The target is the lipid/polyisoprenoid-binding YceI-like domain-containing protein from Mycobacteriaceae, and the binder is a nanobody.

Target sequence: MSAVTTFLSSPEAVGVWSLDTEQSSIRFENGTMWGALKVRGAFTDFSGSGEIKDAKTVSGRIDIKAASIDTGLGTRDHDLRRSNFFDTDHYPDITIVVKSGEPAGGDAARLNADLTVKGITGPLPLKVDITPLGDGGVRLTTETTVTRKQFAVEGNFLGMVGNKTKLKASVVFRKV
Starting nanobody sequence: EVQLVESGGGLVQAGGSLRLSCVASGIPLSNHANAWYRQPPGNERDWVATIRGRKTNYADSVKGRFTVSRDNAKNTLYLQMNSLEPEDTATYYCWDNAHLIWGQGTLVTVSS

Computed backbone of the complex, before any changes:
Amino acid sequence: MSAVTTFLSSPEAVGVWSLDTEQSSIRFENGTMWGALKVRGAFTDFSGSGEIKDAKTVSGRIDIKAASIDTGLGTRDHDLRRSNFFDTDHYPDITIVVKSGEPAGGDAARLNADLTVKGITGPLPLKVDITPLGDGGVRLTTETTVTRKQFAVEGNFLGMVGNKTKLKASVVFRKV
Amino acid sequence: EVQLVESGGGLVQAGGSLRLSCVASGIPLSNHANAWYRQPPGNERDWVATIRGRKTNYADSVKGRFTVSRDNAKNTLYLQMNSLEPEDTATYYCWDNAHLIWGQGTLVTVSS
């Protein structure tokens, strides 16, 4: 029996969970042409909630302010907010909606989620590791690859930014 | 009653061509976004191509070989697949972003 299965079956799991933004991060990196360099960044403004009704009924949502993108270069961040990148004036939110989840062995779970960027929604299957924090909170960590052209995030700095984006998330949820 | 139905799959030799169709019924295809995905045997469903308005985007693995298009009068999304390779073998799915619905899939097998 996995630790995730045990947790989901416990009465402590049932309820509404809120994302603790202060202890969470949503980071990304892109390779460049030939893979020698990486462009790294984070989204700094996000919120979320989740609900566990029983071991088989889990849901959740993370809302990310696209304009909060921070790659450490102000001119690049400005360009990323423009129409051929995130177009943040028209599409202020990037959303992740978890529709269901199931244990994946050990401390892992698989989440059936959708990702919406620039108004385009596509599947985002996630494998997350769940770590209890000892104070009642849980940390979910995941790495996954997203194809940015799938969401019409088409801009490129002279062909130097790859189409694949590695998403690295470490998010803390606390029961409400 | 609302559904997307793919057709046009089948067995084709490497280097060949197929045209897939996805007919929407019960809804008009949106002018926002429609897409093709594919699921190779034993693998995850992968994005192939998207059309939104007149704008198209393609996965790197198919760019230059595949073309997505839409005929609003026939309420149909198309995928023209040229220069097919064995790695293109998959079940191909149609996606409508406005209604968040999938088609049932059509199998494409590319033999070497």

Every structure and every verdict on binding below was computed, not measured, so whether any of these designs really binds is unknown. Residues are numbered sequentially along each chain, not by an antibody scheme.

The first design made three changes in CDR2 of the starting nanobody: Thr50Lys, Arg52Gln and Asn57Tyr. With the starting nanobody as the baseline, the trio was predicted to lower affinity for the target by a large margin. In the baseline, the binder's Arg52 side chain hydrogen-bonded to the backbone of the target's Lys118 and lay against its Ile120. The binder's Asn57 hydrogen-bonded to the target's Glu154 and also touched its Lys149, while Thr50 made only slight contact with Gln150. The modelled pose of the new complex was too uncertain to show what replaced these contacts. A likely factor was the loss of arginine's positive charge and reach at position 52, but three changes came together and none can be blamed alone. The baseline stayed as it was.

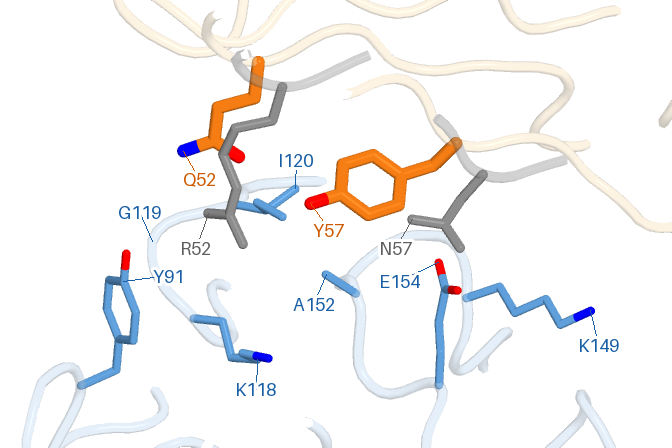
Close-up of Asn57Tyr and Arg52Gln, with the old side chains in gray, the new ones in orange and target residues, including Lys118, Ile120, Lys149 and Glu154, in blue. Dashes in these pictures mark polar contacts in a single prediction; only those that persist from model to model count as bonds in the text.

The next design carried a single CDR2 change, Asn57Val. When it was introduced, the complex with the target was predicted to be weaker. Asn57 of the baseline had hydrogen-bonded to the target's Glu154 and rested against both Glu154 and Lys149. Val57 still touched Glu154, but the hydrogen bond and the contact with Lys149 were gone. The probable reason is polarity: valine's hydrocarbon side chain cannot form a hydrogen bond, and here it faced a charged residue. The starting nanobody remained the baseline.

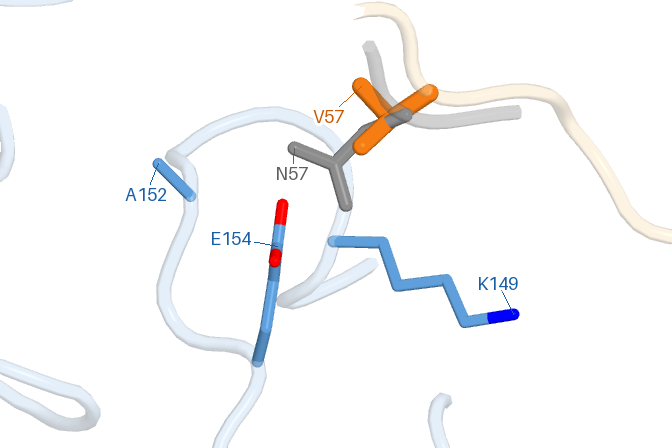
Close-up of Asn57Val, with the target's Lys149, Ala152 and Glu154.

Arg52Lys came next, also in CDR2. With this change, the binder appeared, in the model, to bind the target less tightly. The baseline's Arg52 hydrogen-bonded to the backbone of the target's Lys118 and lay along Ile120. Lys52 kept the positive charge, yet it made only faint contact with the target's Tyr91, Lys118 and Ile120, and the hydrogen bond disappeared. Charge alone therefore seems not to have been enough; arginine's larger, flatter end group probably suited this spot better. The baseline was again unchanged.

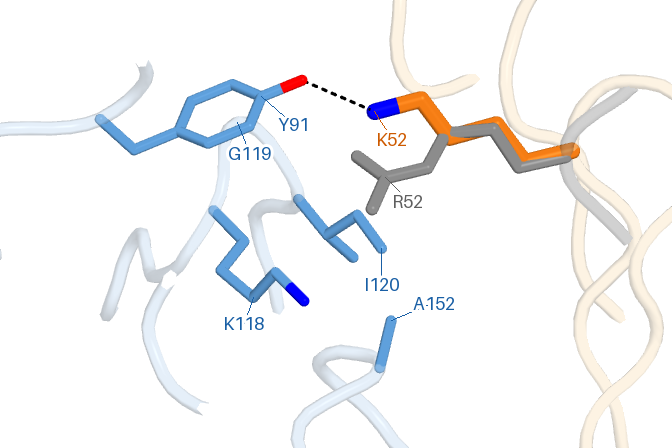
Close-up of Arg52Lys, with the target's Tyr91, Lys118, Gly119, Ile120 and Ala152.

Another design combined three CDR2 changes: Arg52His, Lys55Ala and Tyr58Gly. Of the two, the baseline and this variant, the better binder of the target was predicted to be the baseline, by a wide margin. Besides the Arg52 contacts already described, the baseline had a salt bridge between its own Lys55 and the target's Glu154, and its Tyr58 lightly touched the target's Lys149. No trustworthy arrangement of the new side chains emerged from the model. Alanine has no charge to pair with Glu154, which plausibly contributed to the drop, although the shares of the three changes cannot be separated. None was carried forward.

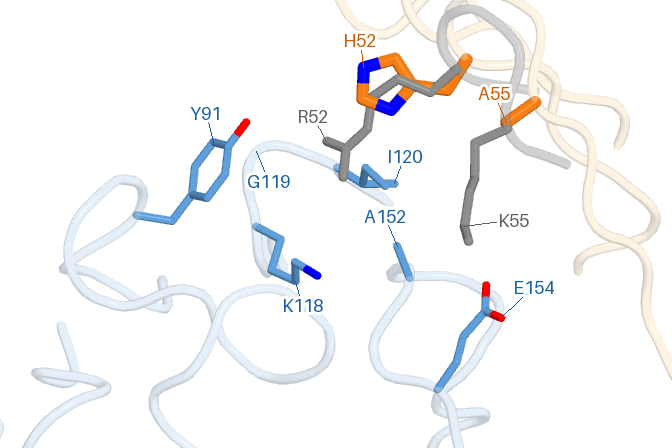
Close-up of Arg52His and Lys55Ala, with the target's Tyr91, Lys118, Ile120 and Glu154 among the residues drawn.

Attention then moved to CDR3, with Leu100Glu. Here is what the change was predicted to do to this binder: it lowered affinity. Leu100 in the baseline sat against the target's Thr121. Glu100 lost that contact and instead brought its negative charge close to the target's Asp114, which is also negative. Repulsion between the two acids is the natural inference. The baseline kept its leucine.

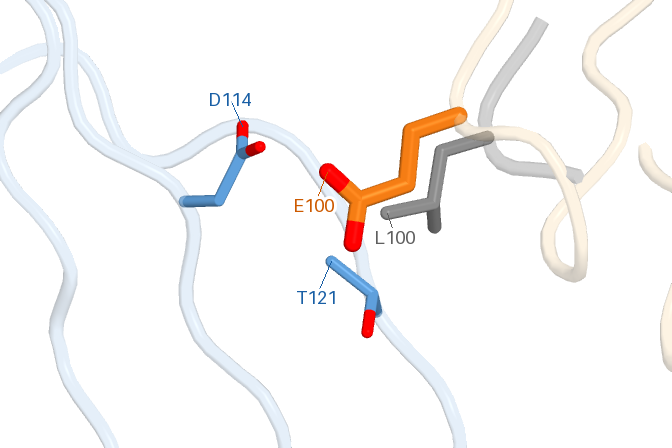
Close-up of Leu100Glu, with the target's Asp114 and Thr121.

Asn97Pro changed another CDR3 residue. The model suggested that it left affinity for the target lower than before. The side chain of Asn97 had hydrogen-bonded to the backbone of the target's Gly119 and Thr121 and had rested on Ile120. Pro97 merely touched Thr121. Elsewhere the binder's Ala33 now met the target's Ile120, and its Thr50 gained a hydrogen bond to the backbone of Gln150, but these gains evidently did not compensate in the prediction. Proline's side chain cannot form hydrogen bonds, which probably explains much of the loss. Asn97 stayed in the baseline.

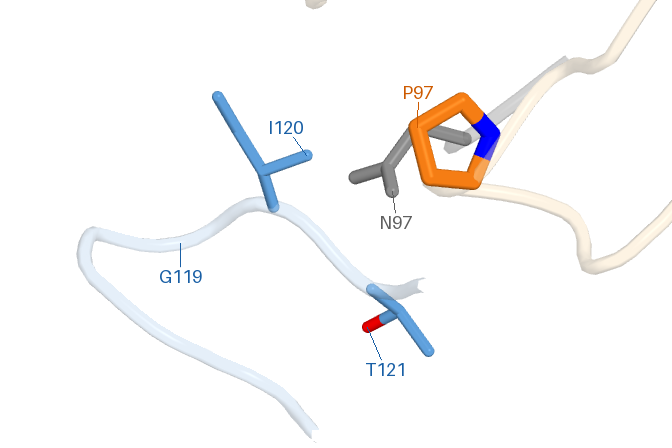
Close-up of Asn97Pro, with the target's Gly119, Ile120 and Thr121.

The following design joined a CDR1 change, Ala33Gly, to two in CDR2, Asn57His and Tyr58Asp. With the starting nanobody still the baseline, these changes together were predicted to lower affinity for the target greatly. Ala33 had only brushed the target's Ile120 and Tyr58 its Lys149, whereas Asn57 had made the firmer contacts with Lys149 and Glu154. The new pose could not be modelled with confidence, so the fate of those contacts is unclear. Two of the changes removed bulk, a methyl group at 33 and an aromatic ring at 58, and that may have mattered, but the design does not isolate any one of them. All three were dropped.

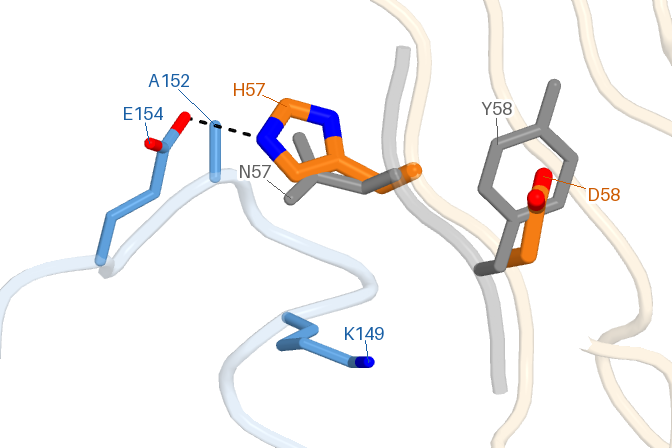
Close-up of Asn57His and Tyr58Asp, with the target's Lys149, Ala152 and Glu154.

Ser30Gly was a single change in CDR1. When it was introduced, the complex with the target was predicted to be tighter. Neither Ser30 nor Gly30 had a steady contact with the target, and the one difference noted elsewhere was a loss: the binder's Asn57 no longer rested on the target's Lys149. The contacts therefore do not explain the improvement. Gly30 was carried forward, and the nanobody containing it became the new baseline.

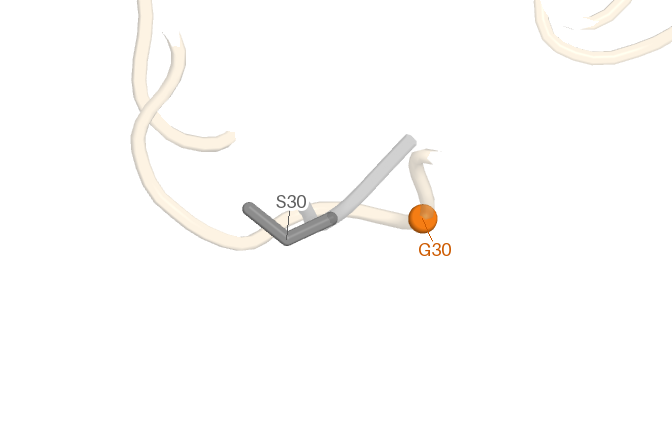
Close-up of Ser30Gly, where no target residue is close enough to be drawn.

On this background, Arg52Tyr was made in CDR2. With it, the binder appeared, in the model, to bind the target less tightly. Arg52 had held the backbone of the target's Lys118 through a hydrogen bond and had covered Ile120; Tyr52 made only slight contact with the target's Tyr91. The neighboring Asn57 did gain contact with the target's Lys149, including a hydrogen bond to its backbone, but the prediction still favored arginine. Tyrosine offers an aromatic ring but no positive charge, a plausible reason that it was a poor substitute. The baseline kept Arg52 and Gly30.

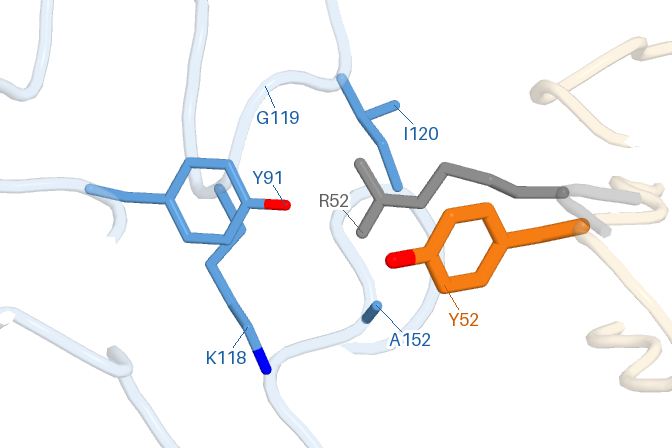
Close-up of Arg52Tyr, with the target's Tyr91, Lys118, Gly119, Ile120 and Ala152.

His99Ser, in CDR3, was tried next. Of the two, the baseline and this variant, the better binder of the target was predicted to be the baseline. Neither His99 nor Ser99 touched the target steadily. The only contact lost was a distant one, between the binder's framework residue Glu44 and the target's Pro125. That offers little by way of explanation, and the cause is best left open. His99 was retained.

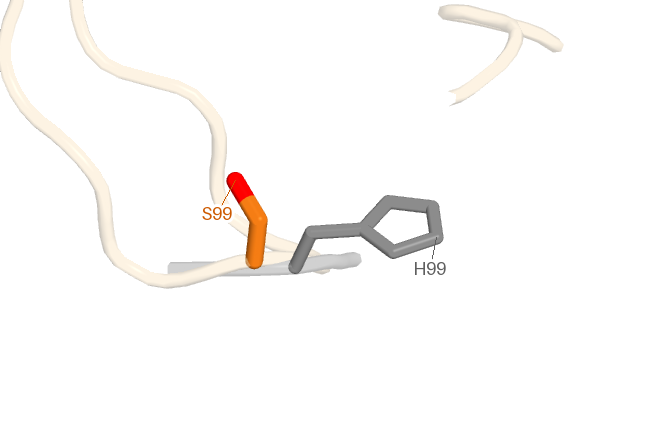
Close-up of His99Ser, where no target residue is close enough to be drawn.

Asn97Asp returned to the CDR3 position that bonded to the target's backbone. Here is what the change was predicted to do to this binder: it lowered affinity by a large amount. Asn97 had hydrogen-bonded to the backbone of the target's Gly119 and Thr121 and had rested on Ile120, but the model gave no dependable pose for Asp97. Asparagine and aspartate are nearly the same size, so the added negative charge is the likelier culprit. The baseline did not change.

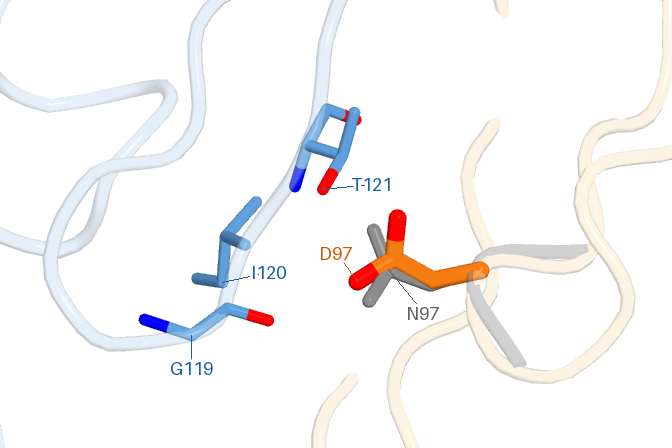
Close-up of Asn97Asp, the variant laid onto the earlier design's pose, with the target's Gly119, Ile120 and Thr121.

Asn97Phe placed a large aromatic ring at the same position. The model suggested that it left affinity for the target far lower than before. The baseline contacts at stake were again the hydrogen bonds to the backbone of the target's Gly119 and Thr121 and the contact with Ile120. The placement of Phe97 could not be trusted. Its side chain is bulkier than asparagine's and cannot replace those hydrogen bonds, which fits the predicted loss. Asn97 remained.

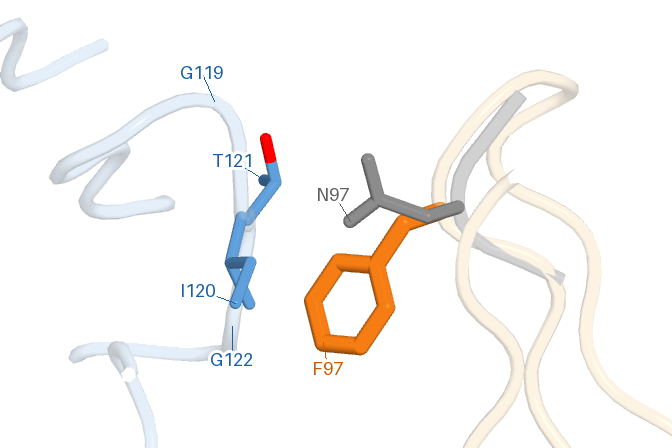
Close-up of Asn97Phe, the variant laid onto the earlier design's pose, with the target's Gly119, Ile120, Thr121 and Gly122.

The next design made three CDR3 changes at once: Asn97Ser, Ala98Lys and Leu100Ser. With the Gly30 nanobody as the baseline, the trio was predicted to raise affinity for the target. Ser97 kept a side-chain hydrogen bond to the backbone of the target's Thr121 and touched that residue, though the links to Gly119 and Ile120 were lost. Ser100 exchanged leucine's contact with Thr121 for a hydrogen bond to the target's Asp114. Neither Ala98 nor Lys98 touched the target steadily. Elsewhere, the binder's Ala33 now met the target's Ile120 and its Trp95 reached Gly122 and Pro123, while Glu44 lost Pro125. Small, polar side chains at 97 and 100 seem to suit this polar surface, but the credit cannot be divided among the three changes. All were carried forward with Gly30 into a new baseline.

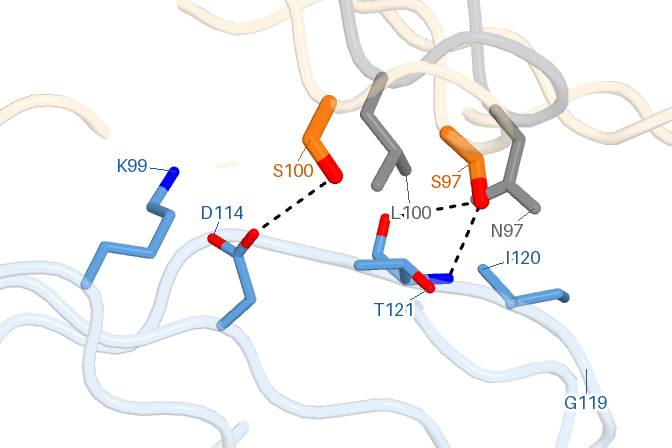
Close-up of Asn97Ser and Leu100Ser, with the target's Lys99, Asp114, Gly119, Ile120 and Thr121.

His32Asn was then made in CDR1. When it was introduced, the complex with the target was predicted to be tighter. His32 had made no steady contact, whereas the side chain of Asn32 hydrogen-bonded to the backbone of the target's Gly119. That added bond is the likely reason for the gain, and here a single change isolates the effect. Asn32 joined the baseline.

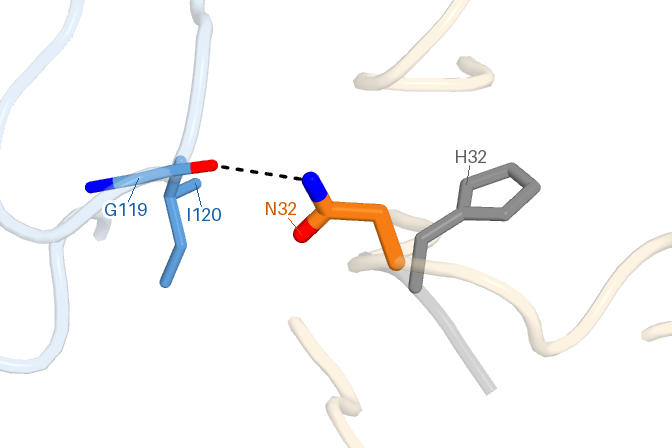
Close-up of His32Asn, with the target's Gly119 and Ile120.

Arg52Tyr was tested on this newer background. With it, the binder appeared, in the model, to bind the target less tightly. Tyr52 did rest against the target's Ile120 this time, but the hydrogen bond from Arg52 to the backbone of Lys118 was lost. Contact with Ile120 alone thus seems not to have made up for arginine's polar, charged end. Arg52 was kept.

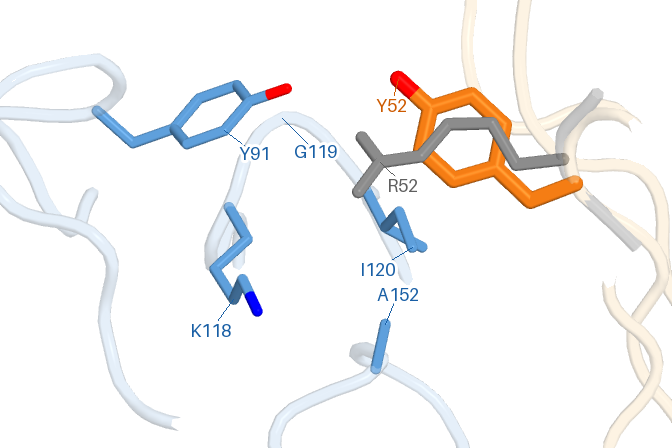
Close-up of Arg52Tyr, with the target's Tyr91, Lys118, Gly119, Ile120 and Ala152.

That left the His32Asn design as the best overall. It differed from the starting nanobody by Ser30Gly, His32Asn, Asn97Ser, Ala98Lys and Leu100Ser, and it was predicted to bind far better than the start.

Final nanobody sequence: EVQLVESGGGLVQAGGSLRLSCVASGIPLGNNANAWYRQPPGNERDWVATIRGRKTNYADSVKGRFTVSRDNAKNTLYLQMNSLEPEDTATYYCWDSKHSIWGQGTLVTVSS

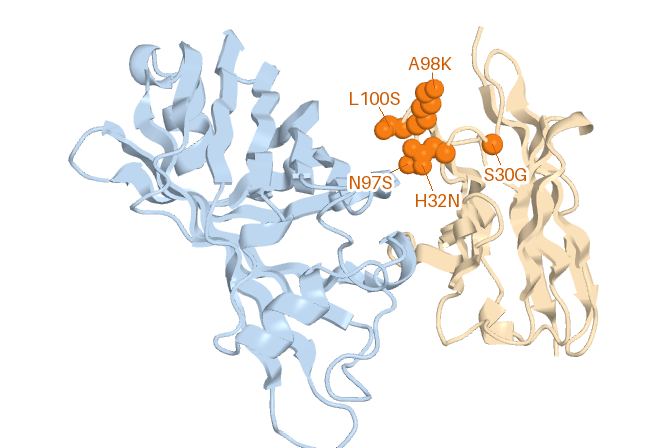
The whole final complex, with the target in pale blue, the binder in pale orange and the side chains that differ from the start as orange spheres.

Taken together, the predictions favor a binder that meets this target with hydrogen-bonding side chains set among a few aromatic ones. The clearest requirement was arginine at binder position 52, where it bonded to the backbone of the target's Lys118 and covered Ile120. Lysine and tyrosine were each predicted to be worse there on their own, and glutamine and histidine appeared only in combinations that fared badly. At position 57, asparagine suited the target's Glu154 and Lys149; valine alone was predicted to weaken binding, while tyrosine and histidine were tried only alongside other changes. Lys55 paired with Glu154, a sensible match of charges, though its removal was never tested alone.

In CDR3, position 97 called for a compact, uncharged side chain able to hydrogen-bond to the target's backbone. Asparagine served, and serine did so within a favorable trio, whereas proline, aspartate and phenylalanine were all predicted to do worse. Position 100 faced the target's Asp114, so a negative charge is best avoided; serine looked promising there, again only as part of that trio. In CDR1, asparagine at 32 gained a bond to Gly119.

The framework's Tyr37, Trp47 and Trp102, together with Trp95 in CDR3, supplied aromatic contacts around the target's Thr121, Pro123, Thr147, Lys149 and Gln150. They were never changed, so keeping them is prudent rather than proven. The binder's Asp60 formed a salt bridge with Lys149 in the final model, while its Lys63 sat near that same lysine with a like charge, a possible weakness left untested. Finally, positions 30 and 99 shifted the predictions without touching the target, a reminder that contacts do not account for everything.